The surface that this nanobody covers combines helical segments, a short loop and a stretch of strand, with both oily and polar side chains. It belongs to the target, a DUF7662 domain-containing protein from Bacillales, and the sequence shown may be just one domain of that protein.

Target sequence: MRGEKYLQLQQFLKSNGSECITLSFGNIEMILGFKLPDSAYKYSAWWSNNIGSHTQAHSWVDAGYKTQSIQLGNQVIFKKDIIR

Starting nanobody: QVQLVESGGGLVQPGGSLRLSCAASGIISRILLVGWYRQAPGKQRELVARSMSDGSTIYADSVKGRFTISRDNDKSTVYLQMNSLKPEDTAVYYCNILYQLYGSGDVFDSWGQGTQVTVSS

Modelled complex:
């Protein structure tokens, strides 16, 4: 592995295929096998889709998803980035 | 919500084998992830094995080559074959699924109650 901490989330999203997926923070931690960092709970910017400045964004952007809605400490909605 | 019941735990000598079963009750339209976790006394619950809907599997390094996750979709049952057991494998083992109903974007999870595995000489 290239040290990519959130790869299991990428694999999960790639394998799902749904256009829209709502995951609780608990669901995400079960998928990852470890707790999200405090910054993920505190700052919506942690969930930014900008892969240049937020390396964790690779886990959903490279799976073809973007974060659409963030409720910190509760849930994240991932929407498939559809090519029309 | 889906109910999960684990079985197959027990007491075994080092080097022995056990096969854990996790039977799901209820109607599951789509299983997204199936996992086995364990929790030893005084420790946090840890991932042991995971199987995703595309058939890919992940194992904790401590169990690679010794444990095998599998499932029987016809019976809605998940298995963990545990070979070459060591005292450090002693823990309560839990099965877990993430699933969807009828194409919903909402994800649900269910956990079993746990089954004790004890490896001692």
């Amino acid at each position: 592995m290239r040290g990519e901490k959130y790869l299991q989330l990428q694999q999960f999203l790639k394998s799902n295929g749904s256009e829209c997926i709502t995951l609780s923070f608990g669901n995400i931690e079960m998928i990852l096998g470890f707790k999200l960092p405090d910054s993920a709970y505190k700052y919506s910017a942690w969930w930014s889709n900008n892969i240049g400045s937020h390396t964790q964004a690779h886990s959903w952007v490279d799976a073809g998803y973007k974060t659409q809605s963030i409720q910190l400490g509760n849930q994240v909605i991932f929407k498939k980035d559809i090519i029309r | 919500q889906v109910q999960l019941v684990e079985s197959g735990g027990g007491l075994v000598q080092p080097g022995g084998s056990l096969r854990l079963s996790c039977a799901a009750s209820g109607i599951i339209s789509r299983i997204l992830l199936v996992g086995w976790y364990r929790q030893a006394p005084g420790k946090q619950r840890e991932l042991v094995a995971r199987s995703m809907s595309d058939g890919s599997t992940i194992y904790a390094d401590s169990v690679k080559g010794r444990f095998t996750i599998s499932r029987d979709n016809d019976k809605s049952t998940v298995y963990l074959q545990m070979n070459s057991l060591k005292p450090e494998d002693t823990a309560v083992y839990y099965c877990n699924i993430l699933y969807q109903l009828y194409g919903s974007g909402d994800v649900f999870d269910s956990w079993g109650q746990g089954t004790q595995v004890t490896v001692s000489s």

All structures are models, and the effects on binding are predicted from their interfaces rather than measured. Residues are numbered sequentially along each chain, not by an antibody scheme. Mutations are always in the binder, and each variant is built on and compared with the baseline, the best design so far.

What happens when p.Arg30Ser in CDR1 is paired with p.Asp109Tyr in CDR3? The pair is predicted to be tolerated, with no gain, and the baseline stays. Arg30 hydrogen-bonds to the target's Ser18 and Asn16 backbone, while the short serine makes no lasting contact. Tyr109 rests against the target's Met30, which aspartate only grazes. A loss and a gain may cancel, or neither may matter much.

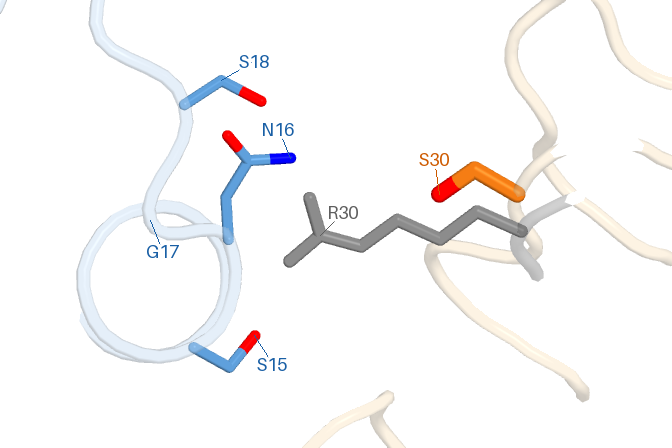
The p.Arg30Ser site near target Asn16 and Ser18, with the old side chain gray, the new one orange and target residues blue. These views use one predicted model apiece and draw its polar contacts as dashes; the text follows the consensus of the predictions, so the two can differ.

How does p.Leu32Tyr in CDR1 fare? Predicted binding is essentially unchanged, so leucine stays. Both side chains lie against the target's Phe12 and Asn16, and tyrosine adds a hydrogen bond to Asn16. Such a bond may bring little when both partners could otherwise bond to water.

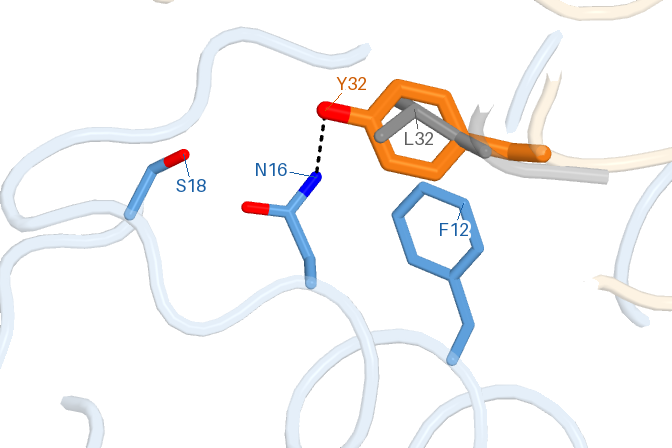
The p.Leu32Tyr site with target Phe12, Asn16 and Ser18.

What does p.Ser53Pro do in CDR2? It performs on a par with the baseline in silico and is not kept. Serine brushes the target's Ser15, whereas proline's nonpolar ring meets Phe12. The loop seems to accommodate the rigid residue without profiting from it.

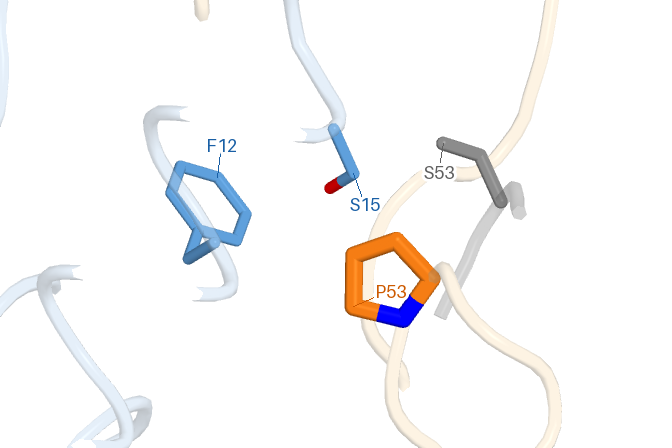
The p.Ser53Pro site with target Phe12 and Ser15.

What follows from p.Leu32Ala together with p.Leu98Val in CDR3? The combination is predicted to weaken binding and is dropped. In the baseline, Leu32 contacts the target's Phe12 and Asn16, and Leu98 contacts Phe12 and Ile31. The variant cannot be placed reliably, so its contacts are unknown. Shortening both side chains may leave Phe12 poorly covered, but neither mutation can be singled out.

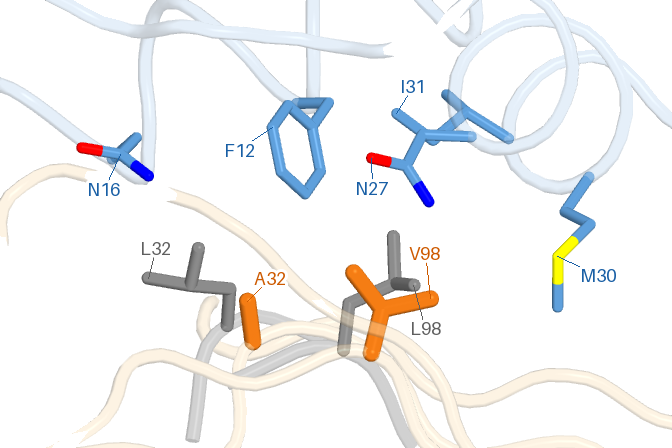
The p.Leu32Ala and p.Leu98Val sites with target Phe12, Asn16 and Ile31.

What is the effect of p.Leu33Lys in CDR1? It is expected to reduce affinity, and leucine remains. Leu33 sits against the target's Phe12 and Ile31, while the lysine variant yields no trustworthy binding geometry. A plausible reason is the cost of taking a charged group out of water and into oily surroundings.

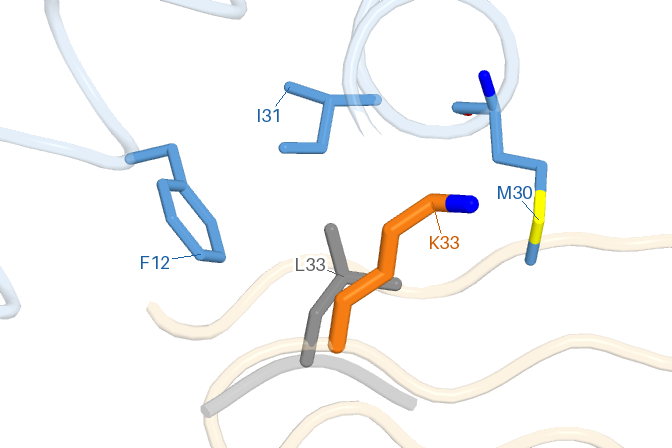
The p.Leu33Lys site with target Phe12, Met30 and Ile31.

How does the model respond to p.Met52Ser in CDR2? The mutation is predicted to be neutral and is not adopted. Methionine only skims the target's Gln8, Gln11 and Phe12, and serine holds no consistent contact. Elsewhere, the binder's Arg30 settles against Asn16. Methionine apparently contributes little in this design.

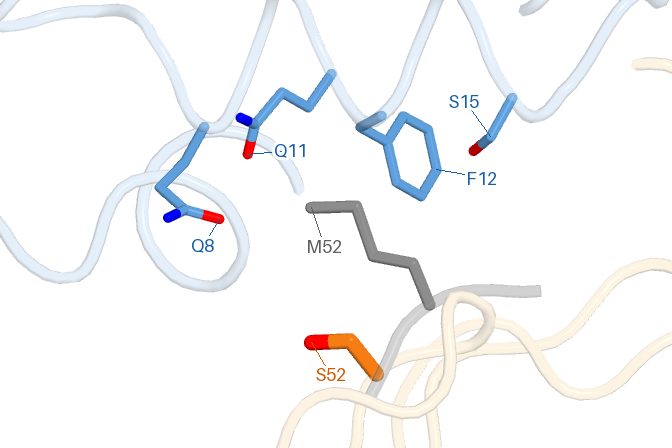
The p.Met52Ser site with target Gln8, Gln11 and Phe12.

What do p.Gly105Ser and p.Asp106Leu do together in CDR3? They are predicted to strengthen binding greatly, and this variant becomes the baseline. Gly105 already forms a backbone-to-backbone hydrogen bond with Thr22 in the target's strand. Serine keeps it, adds another hydrogen bond to Thr22 and touches Cys20. Leu106 lies against Thr22, which aspartate hardly reaches, though the binder's Leu33 loses contact with Ile31.

Serine is less flexible than glycine and may steady the backbone pairing, while leucine can cover threonine's methyl group without burying a charge. The credit belongs to the pair.

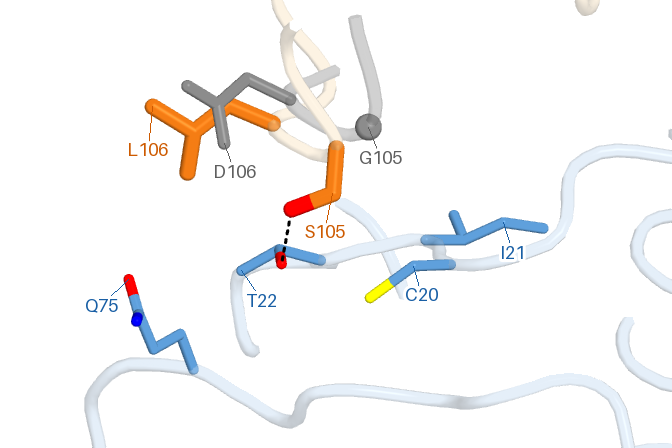
The p.Gly105Ser and p.Asp106Leu sites with target Cys20, Ile21 and Thr22.

What comes of combining p.Arg30His and p.Leu32Phe in CDR1? This variant underperforms by a wide margin in silico and is discarded. Histidine loses arginine's hydrogen bonds to the target's Asn16 and Ser18. Phe32 keeps leucine's contact with Phe12 and also meets Asn16. Other contacts shift: the binder's Leu33 trades Phe12 for Ile31, and Asp54 leaves Ser15. Serine at 30 and tyrosine at 32 are tolerated in earlier variants, so neither the lost bonds nor a ring alone readily explains the drop.

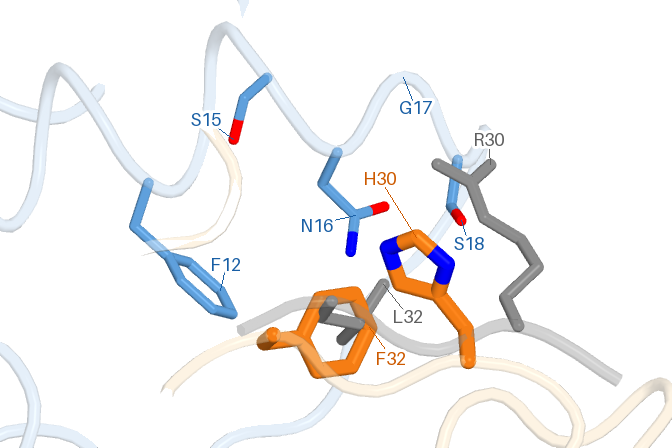
The p.Arg30His and p.Leu32Phe sites with target Phe12, Asn16 and Ser18.

What does p.Met52Phe bring to CDR2? It is expected to enhance affinity and joins the baseline. Methionine by now lies against the target's Gln11 and Phe12, and phenylalanine has the same partners. A broad, rigid ring probably fits this helical surface more closely and gives up less freedom on binding. That would also fit the neutral result for serine, which removes a side chain that offers little.

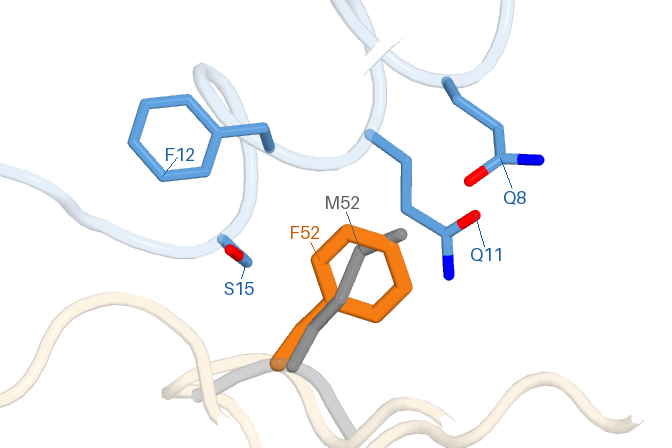
The p.Met52Phe site with target Gln11 and Phe12.

How do p.Leu33Met and p.Phe52Ile perform together? They are predicted to destabilize the complex, so the baseline stands. Met33 contacts the target's Met30 and Ile31 in place of Phe12, and the binder's Leu98 also loses Phe12. Ile52 still meets Gln11 and Phe12, but without a flat ring. The binder's Ser105 and Val107 gain contact with Ile21, yet this may not make up for thinner coverage of Phe12.

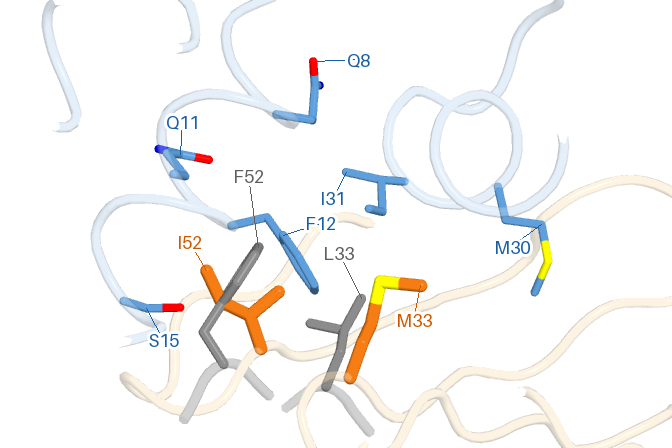
The p.Leu33Met and p.Phe52Ile sites with target Gln11, Phe12, Met30 and Ile31.

What about p.Leu33His with p.Ile58Val in CDR2? The pair is predicted to be severely damaging and is left behind. Histidine still touches the target's Phe12, but puts polar atoms where leucine is purely hydrocarbon. The shorter Val58 only brushes Gln8 and Gln11, whereas isoleucine rests on Gln8. Polarity at 33 would echo the lysine result, although either mutation could contribute.

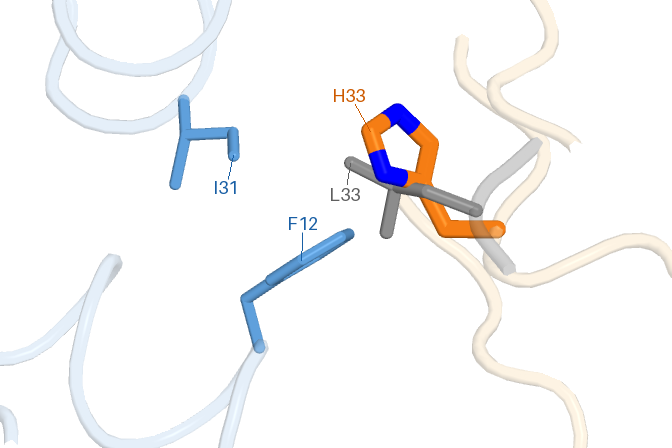
The p.Leu33His site with target Phe12 and Ile31.

What does p.Asp54Leu do in CDR2? Predicted affinity falls sharply, and aspartate stays. Asp54 lies against the target's Ser15, while leucine finds no stable partner. The binder's Leu33 and Leu98 both lose Phe12, with Leu33 moving to Ile31 and Leu98 trading Ile31 for Asn27. This suggests that a bulky, oily residue here disturbs how the whole binder sits.

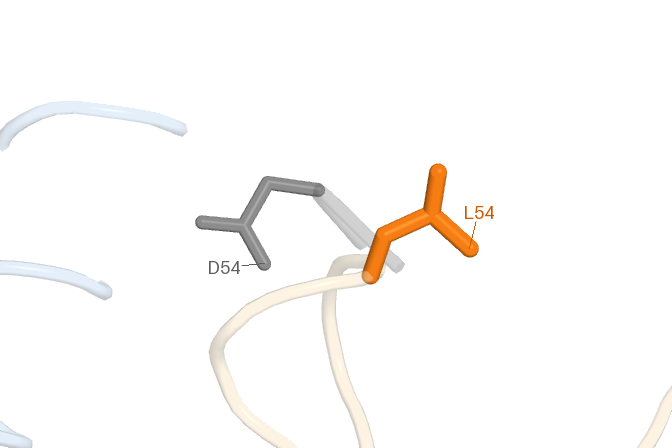
The p.Asp54Leu site, with the old binder laid onto the new pose and no target residue near enough to draw.

What results from p.Leu33Ile alongside p.Ser53Asn? The variant is predicted to bind more weakly and is not carried forward. Isoleucine keeps the contact with the target's Phe12, but the binder's Leu98 loses its own. In this baseline Ser53 hydrogen-bonds to Asn16 and the Ser15 backbone, whereas asparagine merely grazes Ser15. Those lost bonds or isoleucine's different branching could be responsible, though proline at 53 is tolerated in the starting design, where serine lacks the bonds.

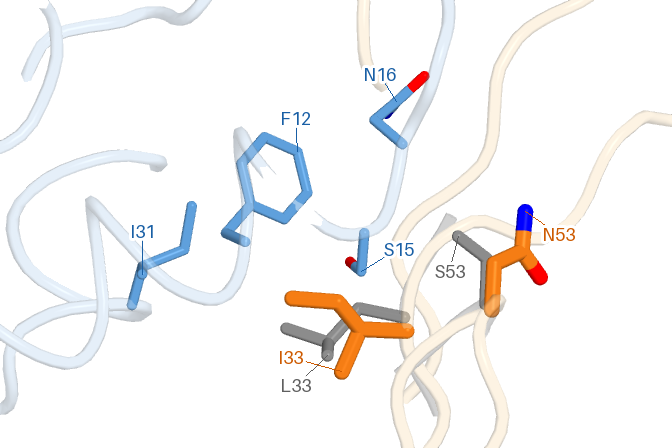
The p.Leu33Ile and p.Ser53Asn sites with target Phe12, Ser15 and Asn16.

How does p.Leu32Pro combine with p.Asp109Arg? Together they leave predicted affinity about level, and neither is kept. Proline preserves leucine's contacts with the target's Phe12 and Asn16. Arg109 hydrogen-bonds to Asn27 and lies along Met30, both of which aspartate scarcely reaches. The binder's Val107 gains a backbone hydrogen bond to Asn27, and Gln100 switches its bond from Ser18 to Asn16. The contacts do not show why these additions bring no net benefit.

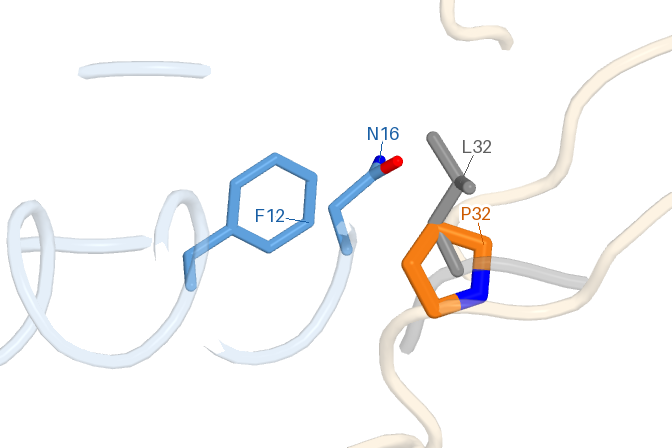
The p.Leu32Pro site with target Phe12 and Asn16.

What happens with p.Leu98Phe and p.Asp109Leu in CDR3? The pair outperforms the baseline in silico and replaces it. Leu98 contacts the target's Phe12, Met30 and Ile31, while phenylalanine shifts to Asn27, Met30 and Ile31. Leu109 rests on Met30, and the binder's Val107 gains a backbone hydrogen bond to Asn27. Fuller nonpolar coverage of this helix is a likely explanation. Tyrosine and arginine at 109 also reach Met30 in variants that show no gain, so that contact alone may not suffice, and neither mutation is isolated.

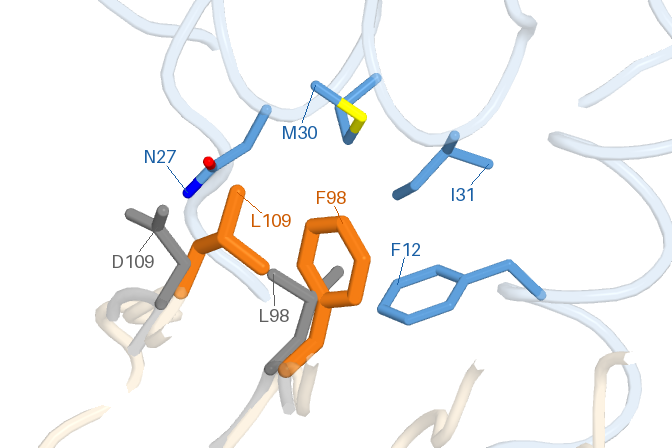
The p.Leu98Phe and p.Asp109Leu sites with target Asn27, Met30 and Ile31.

What is the outcome of p.Asp54Gly with p.Ile58Thr? The mutations are predicted to be tolerated, without displacing the baseline. Glycine keeps only a glancing contact with the target's Ser15, and threonine loses isoleucine's hold on Gln8. The binder's Phe98 gains Phe12 and Gln100 bonds to the Cys20 backbone, perhaps in compensation. Aspartate thus looks dispensable, which suggests that the trouble with leucine at 54 lies in what it adds.

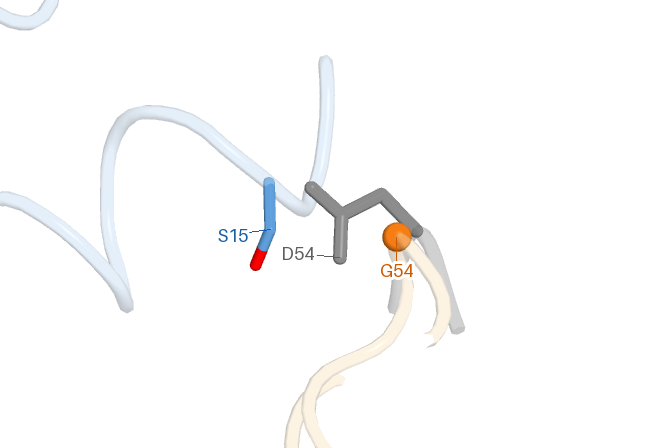
The p.Asp54Gly site with target Ser15.

How does p.Gln100Pro in CDR3 compare? No clear change in affinity is expected, so glutamine stays. Its hydrogen bond to the target's Ser18 disappears, and proline makes no persistent contact. Meanwhile the binder's Arg30 bonds to Asn16 and Ser105 meets Ile21. The lost bond seems either minor or replaceable.

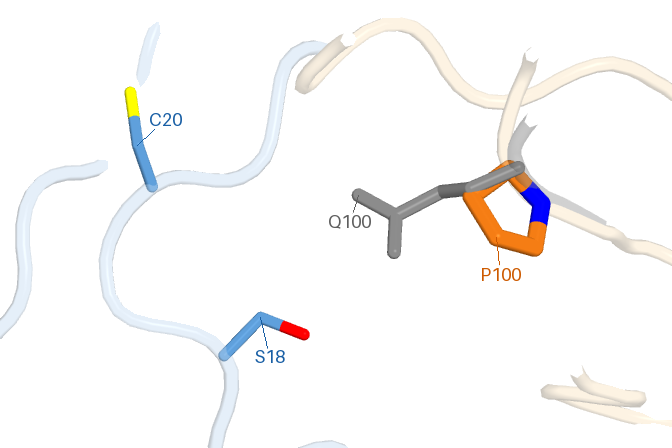
The p.Gln100Pro site with target Ser18 and Cys20.

The best design overall carries p.Met52Phe, p.Leu98Phe, p.Gly105Ser, p.Asp106Leu and p.Asp109Leu. It is predicted to bind far more strongly than the starting nanobody, and its interface is modelled with confidence.

Final nanobody: QVQLVESGGGLVQPGGSLRLSCAASGIISRILLVGWYRQAPGKQRELVARSFSDGSTIYADSVKGRFTISRDNDKSTVYLQMNSLKPEDTAVYYCNIFYQLYGSSLVFLSWGQGTQVTVSS

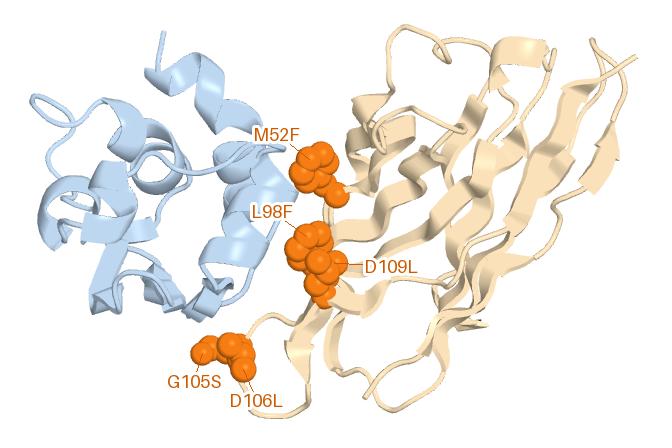
The whole final complex, with the target pale blue, the binder pale orange and side chains that differ from the start as orange spheres.

The predictions favor a binder that covers the target's oily helical surface and pairs with its strand. The largest gain comes from Ser105 and Leu106 together, a small hydrogen-bonding residue and a nonpolar neighbor at the target's Thr22. Beside them, the binder's Val107 pairs its backbone with Thr22 and contacts Leu23.

Around the target's Phe12, the models favor leucine at binder position 33 and an aromatic ring at 52, while position 32 accepts leucine, tyrosine or, in one pairing, proline. Around the target's Met30 and Ile31, they favor Phe98 with Leu109. The binder's framework residues Tyr37 and Trp111 also cover Met30, and Arg50 hydrogen-bonds to the backbone of Met30 and Ile31, though none of these is tested by mutation. Hydrogen bonds to the target's Asn16 and Ser18 appear more negotiable.

The predictions argue against a charge at binder position 33, where every replacement tried, alone or paired, fares worse than leucine. They also disfavor leucine at 54, shortening 32 and 98 together, and combining His30 with Phe32.